Scientist: The target is an endoribonuclease YicC-like C-terminal domain-containing protein: MRRAEGQAMERDLLERVRVIRGLVGEIERRAPEVVSRAAERLRARVEELSKDVEYNRMRLEMELALLADRADVTEECVRLNSHCEQFERICAGREPGGRRLNFVVQEMHREANTIGSKSQDLEIGEHVLSLKEEIERIREQVQNVE

The starting minibinder is: GGGLSEEERERLERQIARQKRIAASLEARIKEYQRALKSGPAPDVAKTYRRQMAALEAVLAVAWELIQLLAMR

Folding the sequences together gives this model.
């Protein structure tokens, strides 16, 4: 009876992690495409500037700086997947779990927040919202673990 | 020659310096992915790294194109 309850809870937690991995996969696939398209749009405007020195170079420099600063959510995605793997290993019973699981969930939330703050893409934003919802569901269950 | 005032030349040099810092930051990120690829990551992670590197290289190319335009005056 206790073994069956523990297995059911473990199964539910691992299902939440699988959903998180899927959302991260969607973000990983889309983010480089969003960045590449933004770079192509800026390149076209830089080429127009070479034809007309009256354009506002400061605006293009600012847009490029913003793009460069926010271009890389891949590190966050890779770290989030790593946190998912760590979570799965702890659930497999290799180490005592409660405080470590809370830390891992906290790190997952941190990565989701960073992805959301860097991206202005609507589809990525929707995935980030779903990601945060799943992480919160895990946090609630981890807080109930004996 | 003598086409630009000293003030205009200093402004252009500051603009070029800012763009060179952006380019250096992008290059550093790309080098980090190159190092990560050498460690032999799982194939799906390697694919993600290569796709992100290509995106960063596209941004870097824009930065260098702008630097060249600023340097031409």
């Amino acid at each position: 009876m206790r073994r069956a309850e523990g297995q059911a809870m473990e199964r539910d937690l691992l299902e939440r992690v699988r959903v998180i991995r899927g959302l991260v996969g969607e973000i990983e696939r889309r983010a480089p495409e969003v960045v590449s398209r933004a770079a192509e749009r800026l390149r076209a405007r830089v080429e127009e500037l070479s034809k007309d020195v009256e354009y506002n170079r400061m605006r293009l420099e600012m847009e490029l700086a913003l793009l460069a600063d926010r271009a890389d959510v891949t590190e966050e995605c890779v770290r989030l997947n790593s946190h998912c793997e760590q979570f799965e290993r702890i659930c497999a019973g290799r180490e005592p779990g409660g405080r470590r699981l809370n830390f891992v969930v906290q790190e997952m939330h941190r990565e989701a927040n960073t992805i959301g703050s860097k991206s202005q893409d609507l589809e990525i934003g929707e995935h980030v919202l779903s990601l945060k919802e799943e992480i919160e569901r895990i946090r609630e269950q981890v807080q109930n673990v004996e | 020659g003598g086409g630009l005032s000293e003030e205009e030349r200093e402004r252009l040099e500051r603009q070029i310096a800012r763009q060179k810092r952006i380019a250096a930051s992008l290059e550093a990120r790309i080098k980090e992915y190159q190092r990560a690829l050498k460690s032999g990551p799982a194939p799906d992670v390697a694919k993600t790294y290569r796709r992100q590197m290509a995106a960063l290289e596209a941004v870097l190319a824009v930065a260098w194109e702008l630097i060249q335009l600023l340097a031409m005056r």

Where do they meet?

Colleague: Two binder helices lie against a mostly helical target surface, with nonpolar Pro32, Val35, Leu42, Val46 and Leu64 amid charged residues such as Arg57, Glu61 and Asp72. Every structure and outcome here is computed, not measured.

Scientist: Explain what swapping the binder's glutamate 32 to lysine, arginine 51 to glutamate and alanine 55 to methionine does.

Colleague: It severely impairs predicted binding, leaving no reliable pose. Binder Arg51 and Ala55 originally rest against target Pro32, where methionine may be too bulky.

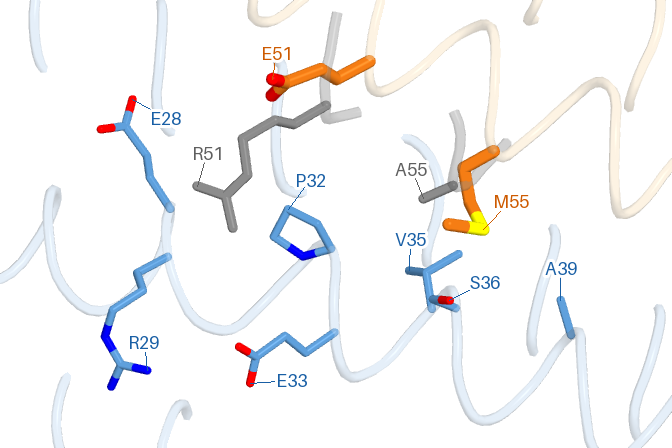
Alanine 55 to methionine and arginine 51 to glutamate appear near target Pro32 and Val35, with old side chains gray, new ones orange and target residues blue. Dashes in these pictures mark polar contacts in a single prediction; a bond that most other predictions lack is treated as absent in the text.

Scientist: Should alanine 58 to tryptophan, valine 62 to glutamine and alanine 63 to tryptophan bind worse?

Colleague: Yes, far worse in prediction, with placement uncertain. Binder Val62 nestles among target Ala39, Leu42, Arg43 and Leu64, a largely greasy patch probably unsuited to glutamine.

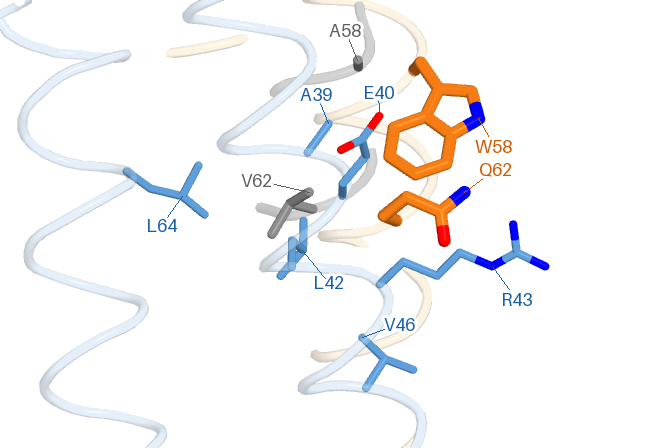
Valine 62 to glutamine and alanine 58 to tryptophan appear beside target Ala39 and Leu42.

Scientist: How do threonine 48 to alanine, glutamate 65 to leucine and leucine 70 to methionine look?

Colleague: Promising: predicted binding improves, making this the working design. Binder position 65 trades a salt bridge with target Arg43 for packing against Val46, and escapes possible repulsion from target Glu47. Binder Met70 leans on target Arg57, which leucine only grazed, while Ala48 still touches target Glu28. Better nonpolar contact may explain the gain, though no swap is isolated.

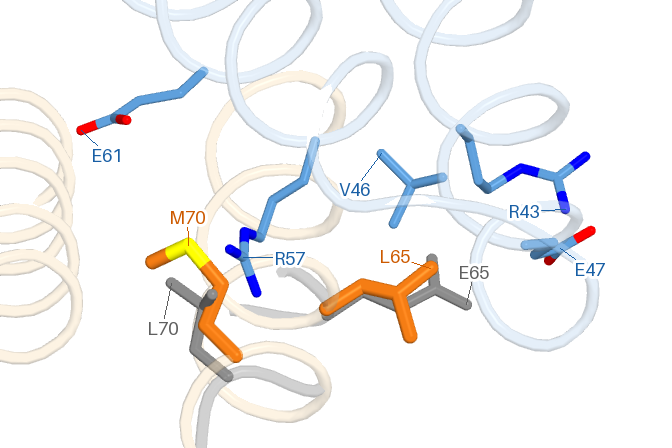
Glutamate 65 to leucine and leucine 70 to methionine appear near target Val46 and Arg57.

Scientist: Predict the consequence of arginine 29 to asparagine, alanine 48 to asparagine and arginine 73 to tyrosine.

Colleague: Probably much weaker engagement, without a dependable pose. Binder Arg29 reaches target Asp72 and the Ala68 backbone; asparagine is shorter and cannot form that salt bridge.

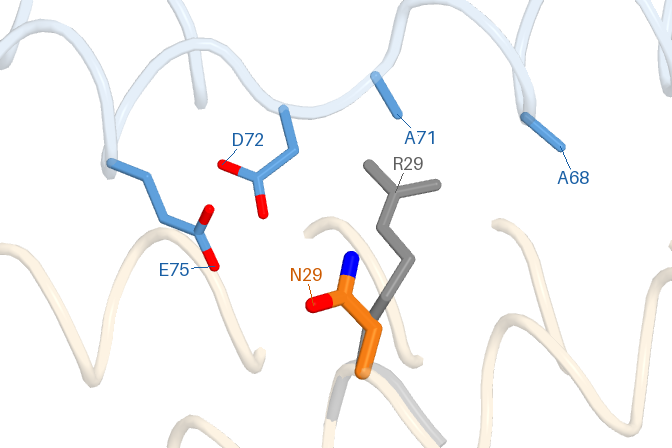
Arginine 29 to asparagine is overlaid on the earlier pose near target Ala68 and Asp72.

Scientist: What do isoleucine 22 to arginine, glutamate 32 to arginine and alanine 55 to proline do?

Colleague: They greatly impair predicted binding. Binder Arg32 gains a salt bridge to target Glu75, but Tyr33 loses its hold on target Asp72. Proline keeps alanine's contacts yet may distort the second helix.

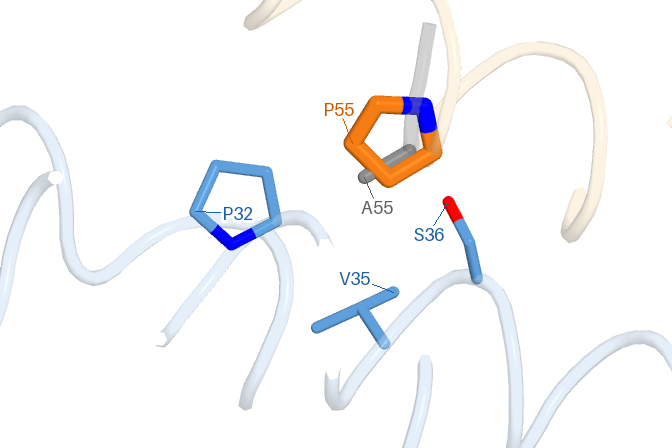
Alanine 55 to proline appears beside target Pro32 and Val35.

Scientist: Should tyrosine 33 to phenylalanine, glutamine 52 to glutamate and valine 59 to serine trail the working design?

Colleague: Yes, by a wide predicted margin, and no convincing complex emerges. Phenylalanine lacks the hydroxyl that bonds to target Asp72, glutamate brings negative charge near that acid, and serine offers target Leu67 less nonpolar surface.

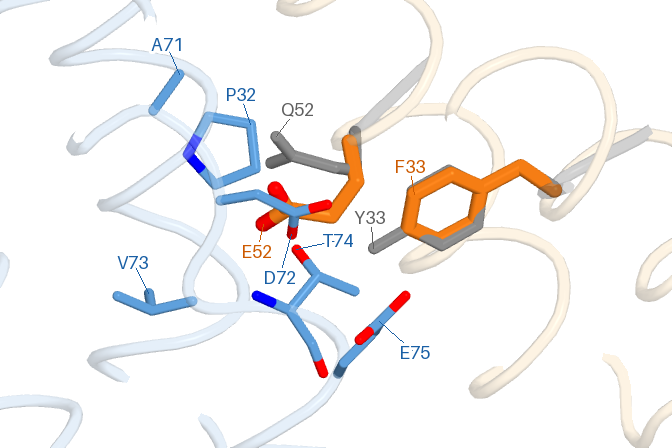
Glutamine 52 to glutamate and tyrosine 33 to phenylalanine are overlaid on the earlier pose near target Asp72 and Thr74.

Scientist: How about glutamine 15 to lysine with tyrosine 33 to arginine?

Colleague: Poor; predicted binding deteriorates sharply. Binder Lys15 pairs with target Glu54 but approaches the like-charged Arg57. Binder Arg33 merely brushes target Thr74, giving up tyrosine's bond to Asp72.

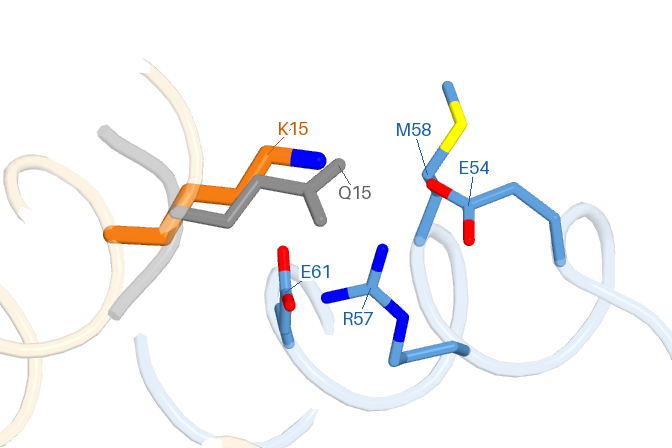
Glutamine 15 to lysine appears near target Glu54 and Arg57.

Scientist: Predict engagement for leucine 26 to lysine with alanine 48 to glutamate.

Colleague: Probably far weaker, with the pose unresolved. Charges replace binder side chains resting on target Ala68 and Glu28, and the new glutamate could repel the latter.

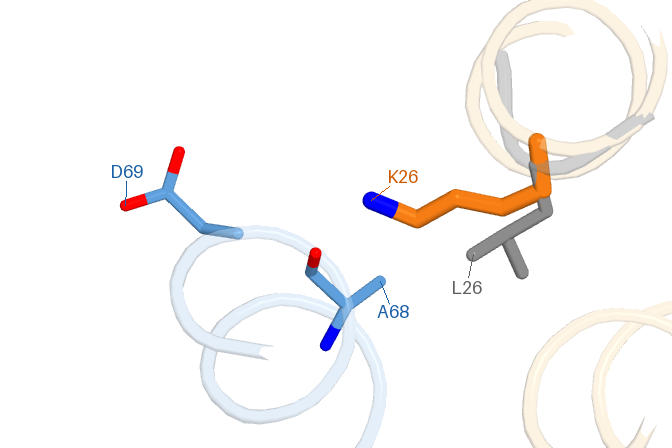
Leucine 26 to lysine is overlaid on the earlier pose near target Ala68.

Scientist: Explain the effect of arginine 29 to tyrosine, valine 62 to glutamine and methionine 70 to aspartate.

Colleague: Predicted binding falls steeply, and the docking is unclear. The variant removes the charge pairing with target Asp72 and puts polar groups where nonpolar ones met target Leu42 and Arg57.

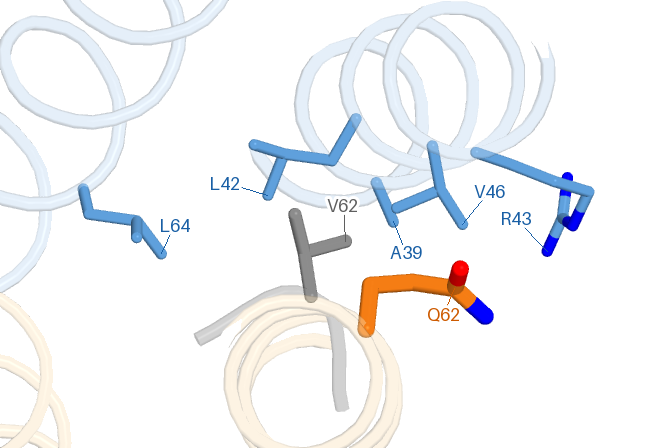
Valine 62 to glutamine appears among target Ala39, Leu42 and Leu64.

Scientist: Should glutamate 32 to lysine with leucine 56 to tyrosine bind worse?

Colleague: Yes, worse in prediction. Binder Tyr56 adds a hydrogen bond to target Leu67's backbone, while Lys32 hardly reaches target Glu75. Binder Gln15 and Gln19 leave target Glu61, suggesting the larger ring may shift the interface.

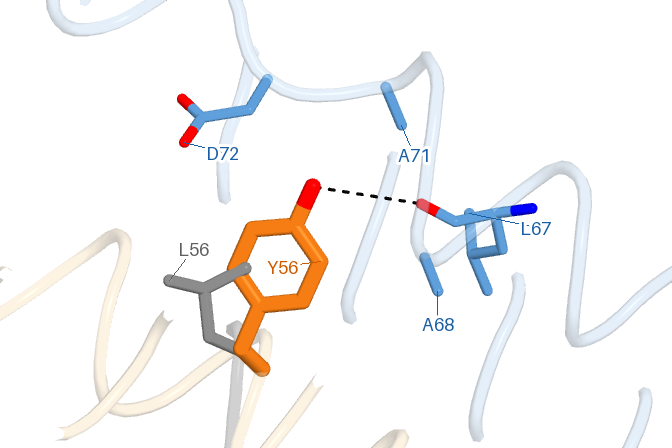
Leucine 56 to tyrosine appears near target Leu67 and Asp72.

Scientist: How do arginine 18 to tryptophan, leucine 65 to asparagine and leucine 66 to lysine look?

Colleague: Very poor for predicted binding, with no trustworthy arrangement. Tryptophan cannot keep the salt bridge to target Glu61, and both leucines covering target Val46 become polar.

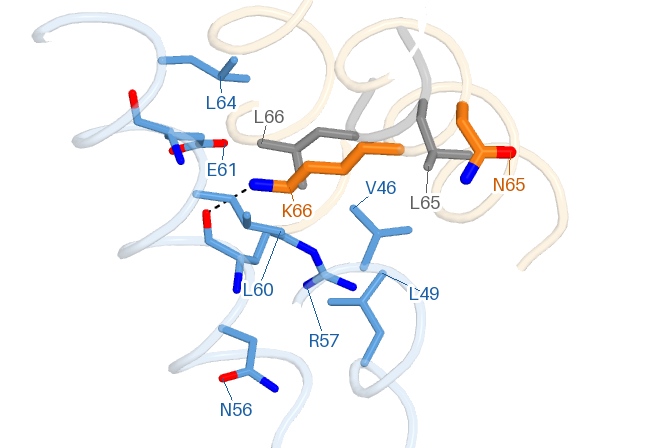
Leucine 66 to lysine and leucine 65 to asparagine appear near target Val46 and Glu61.

Scientist: Predict the consequence of arginine 18 to serine, glutamine 52 to arginine and leucine 65 to glutamate.

Colleague: Probably much weaker engagement. Binder Arg52 and Glu65 form salt bridges with target Glu28 and Arg43. However, the contacts from binder position 18 to target Glu61, 33 to Asp72 and 65 to Val46 disappear, apparently outweighing them.

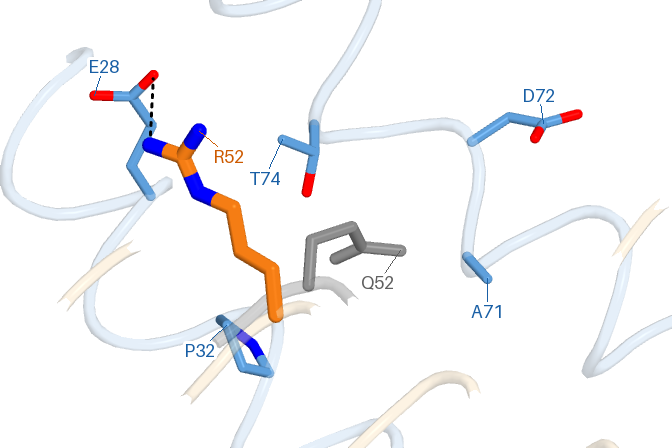
Glutamine 52 to arginine appears near target Glu28 and Thr74.

Scientist: What do leucine 12 to tyrosine, tyrosine 49 to leucine and valine 62 to tyrosine do?

Colleague: They badly impair predicted binding, and the binder's position is doubtful. Tyrosine may overfill valine's niche by target Leu42, while leucine removes the ring lying on target Thr74 and Val78.

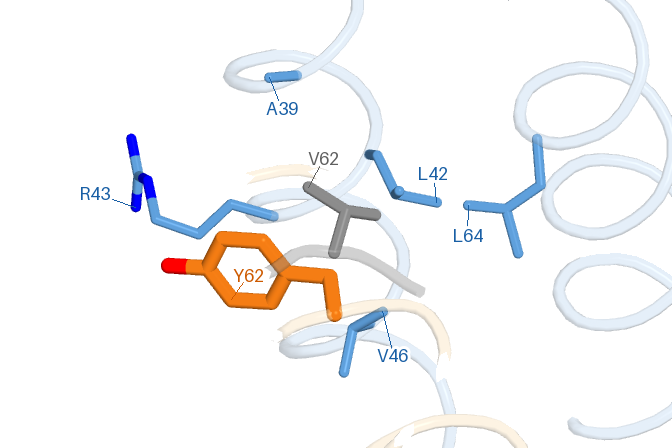
Valine 62 to tyrosine appears beside target Leu42 and Leu64.

Scientist: Should glutamine 15 to leucine, leucine 26 to tyrosine and leucine 69 to aspartate bind worse?

Colleague: Yes, the prediction is far worse. Binder Leu15 adds packing on target Arg57 and Met58, and Tyr26 bonds to the target backbone. Binder Asp69 pairs with target Arg57 but abandons Val46, perhaps a costly exchange.

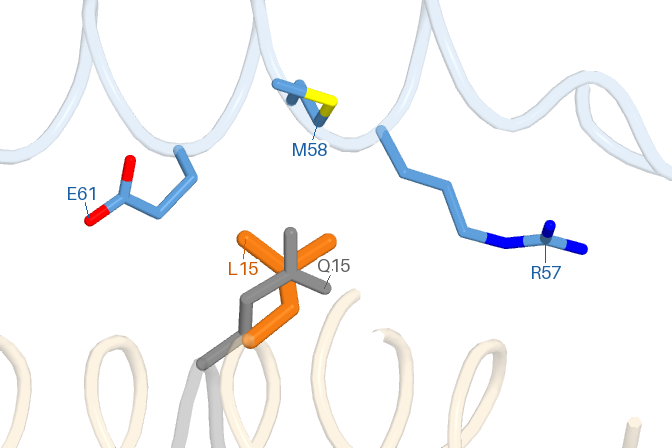
Glutamine 15 to leucine appears near target Arg57, Met58 and Glu61.

Scientist: How does arginine 51 to tryptophan with arginine 73 to tryptophan look?

Colleague: Poor; predicted binding declines. Binder Trp51 touches target Arg29 as well as Pro32, Trp73 only skims target Arg57, and binder Leu69 slips off target Val46. Losing two positive charges near target acids may also hurt.

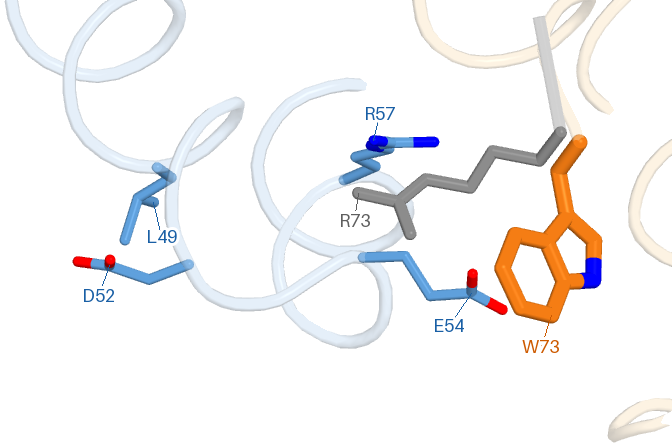
Arginine 73 to tryptophan appears near target Asp52 and Arg57.

Scientist: Predict engagement for arginine 18 to lysine with alanine 58 to leucine.

Colleague: Probably far weaker. Binder Leu58 gains packing on target Ser36, Ala39 and Glu40, but Lys18 holds no lasting contact. Target Glu61 may need arginine's longer reach and forked tip.

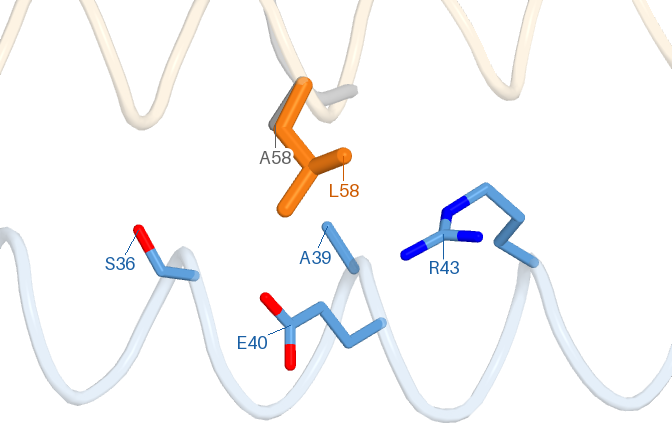
Alanine 58 to leucine appears beside target Ser36, Ala39 and Glu40.

Scientist: Explain what isoleucine 22 to threonine with glutamine 52 to methionine does.

Colleague: It enhances predicted binding, and becomes the working design. Binder Met52 gives up glutamine's hydrogen bonds but extends its packing to target Ala31, Pro32 and Val35, which plausibly suit a flexible nonpolar chain. Binder Thr22 only brushes target Ala65, where isoleucine packed, and Tyr49 gains a hydrogen bond to target Glu75. The swaps' contributions cannot be separated.

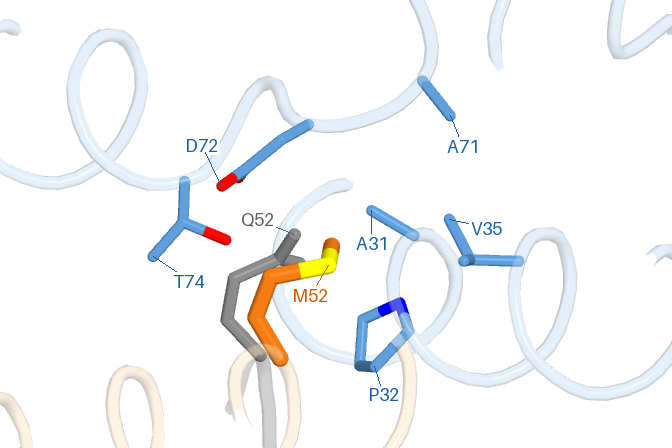
Glutamine 52 to methionine appears among target Ala31, Pro32, Val35 and Thr74.

Scientist: Which design is best overall?

Colleague: That one, carrying Thr22, Ala48, Met52, Leu65 and Met70. It has a confidently modelled interface and far better predicted binding than the start: GGGLSEEERERLERQIARQKRTAASLEARIKEYQRALKSGPAPDVAKAYRRMMAALEAVLAVAWLLIQLMAMR

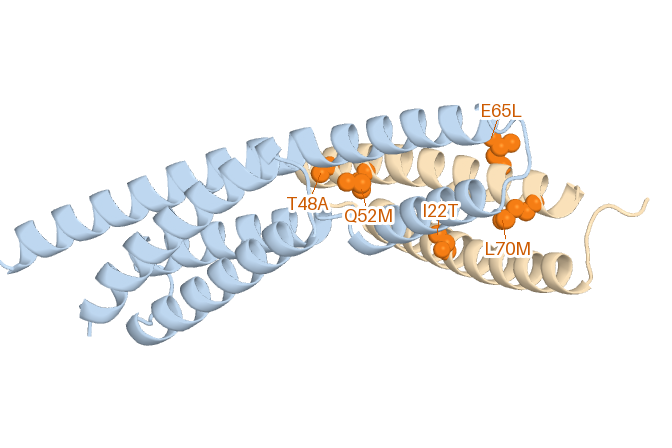
The final complex shows the target pale blue, the binder pale orange and changed side chains as orange spheres.

Scientist: What does this target want from a binder?

Colleague: The predictions favor a nonpolar face on the binder's second helix: Met52 and small Ala55 against target Pro32 and Val35, Val59 against Leu67, compact Val62 against Leu42 and Leu64, Leu65 and Leu69 against Val46, and Met70 against Arg57. Around it, they favor binder Arg18 pairing with target Glu61, Arg29 and Tyr33 holding target Asp72, and Tyr49 bonding to target Glu75.

Because swaps come in groups, individual preferences remain inferences. The predictions discourage charging that nonpolar face, crowding binder positions 55 and 62, putting proline mid-helix, and gaining new salt bridges at the expense of existing packing.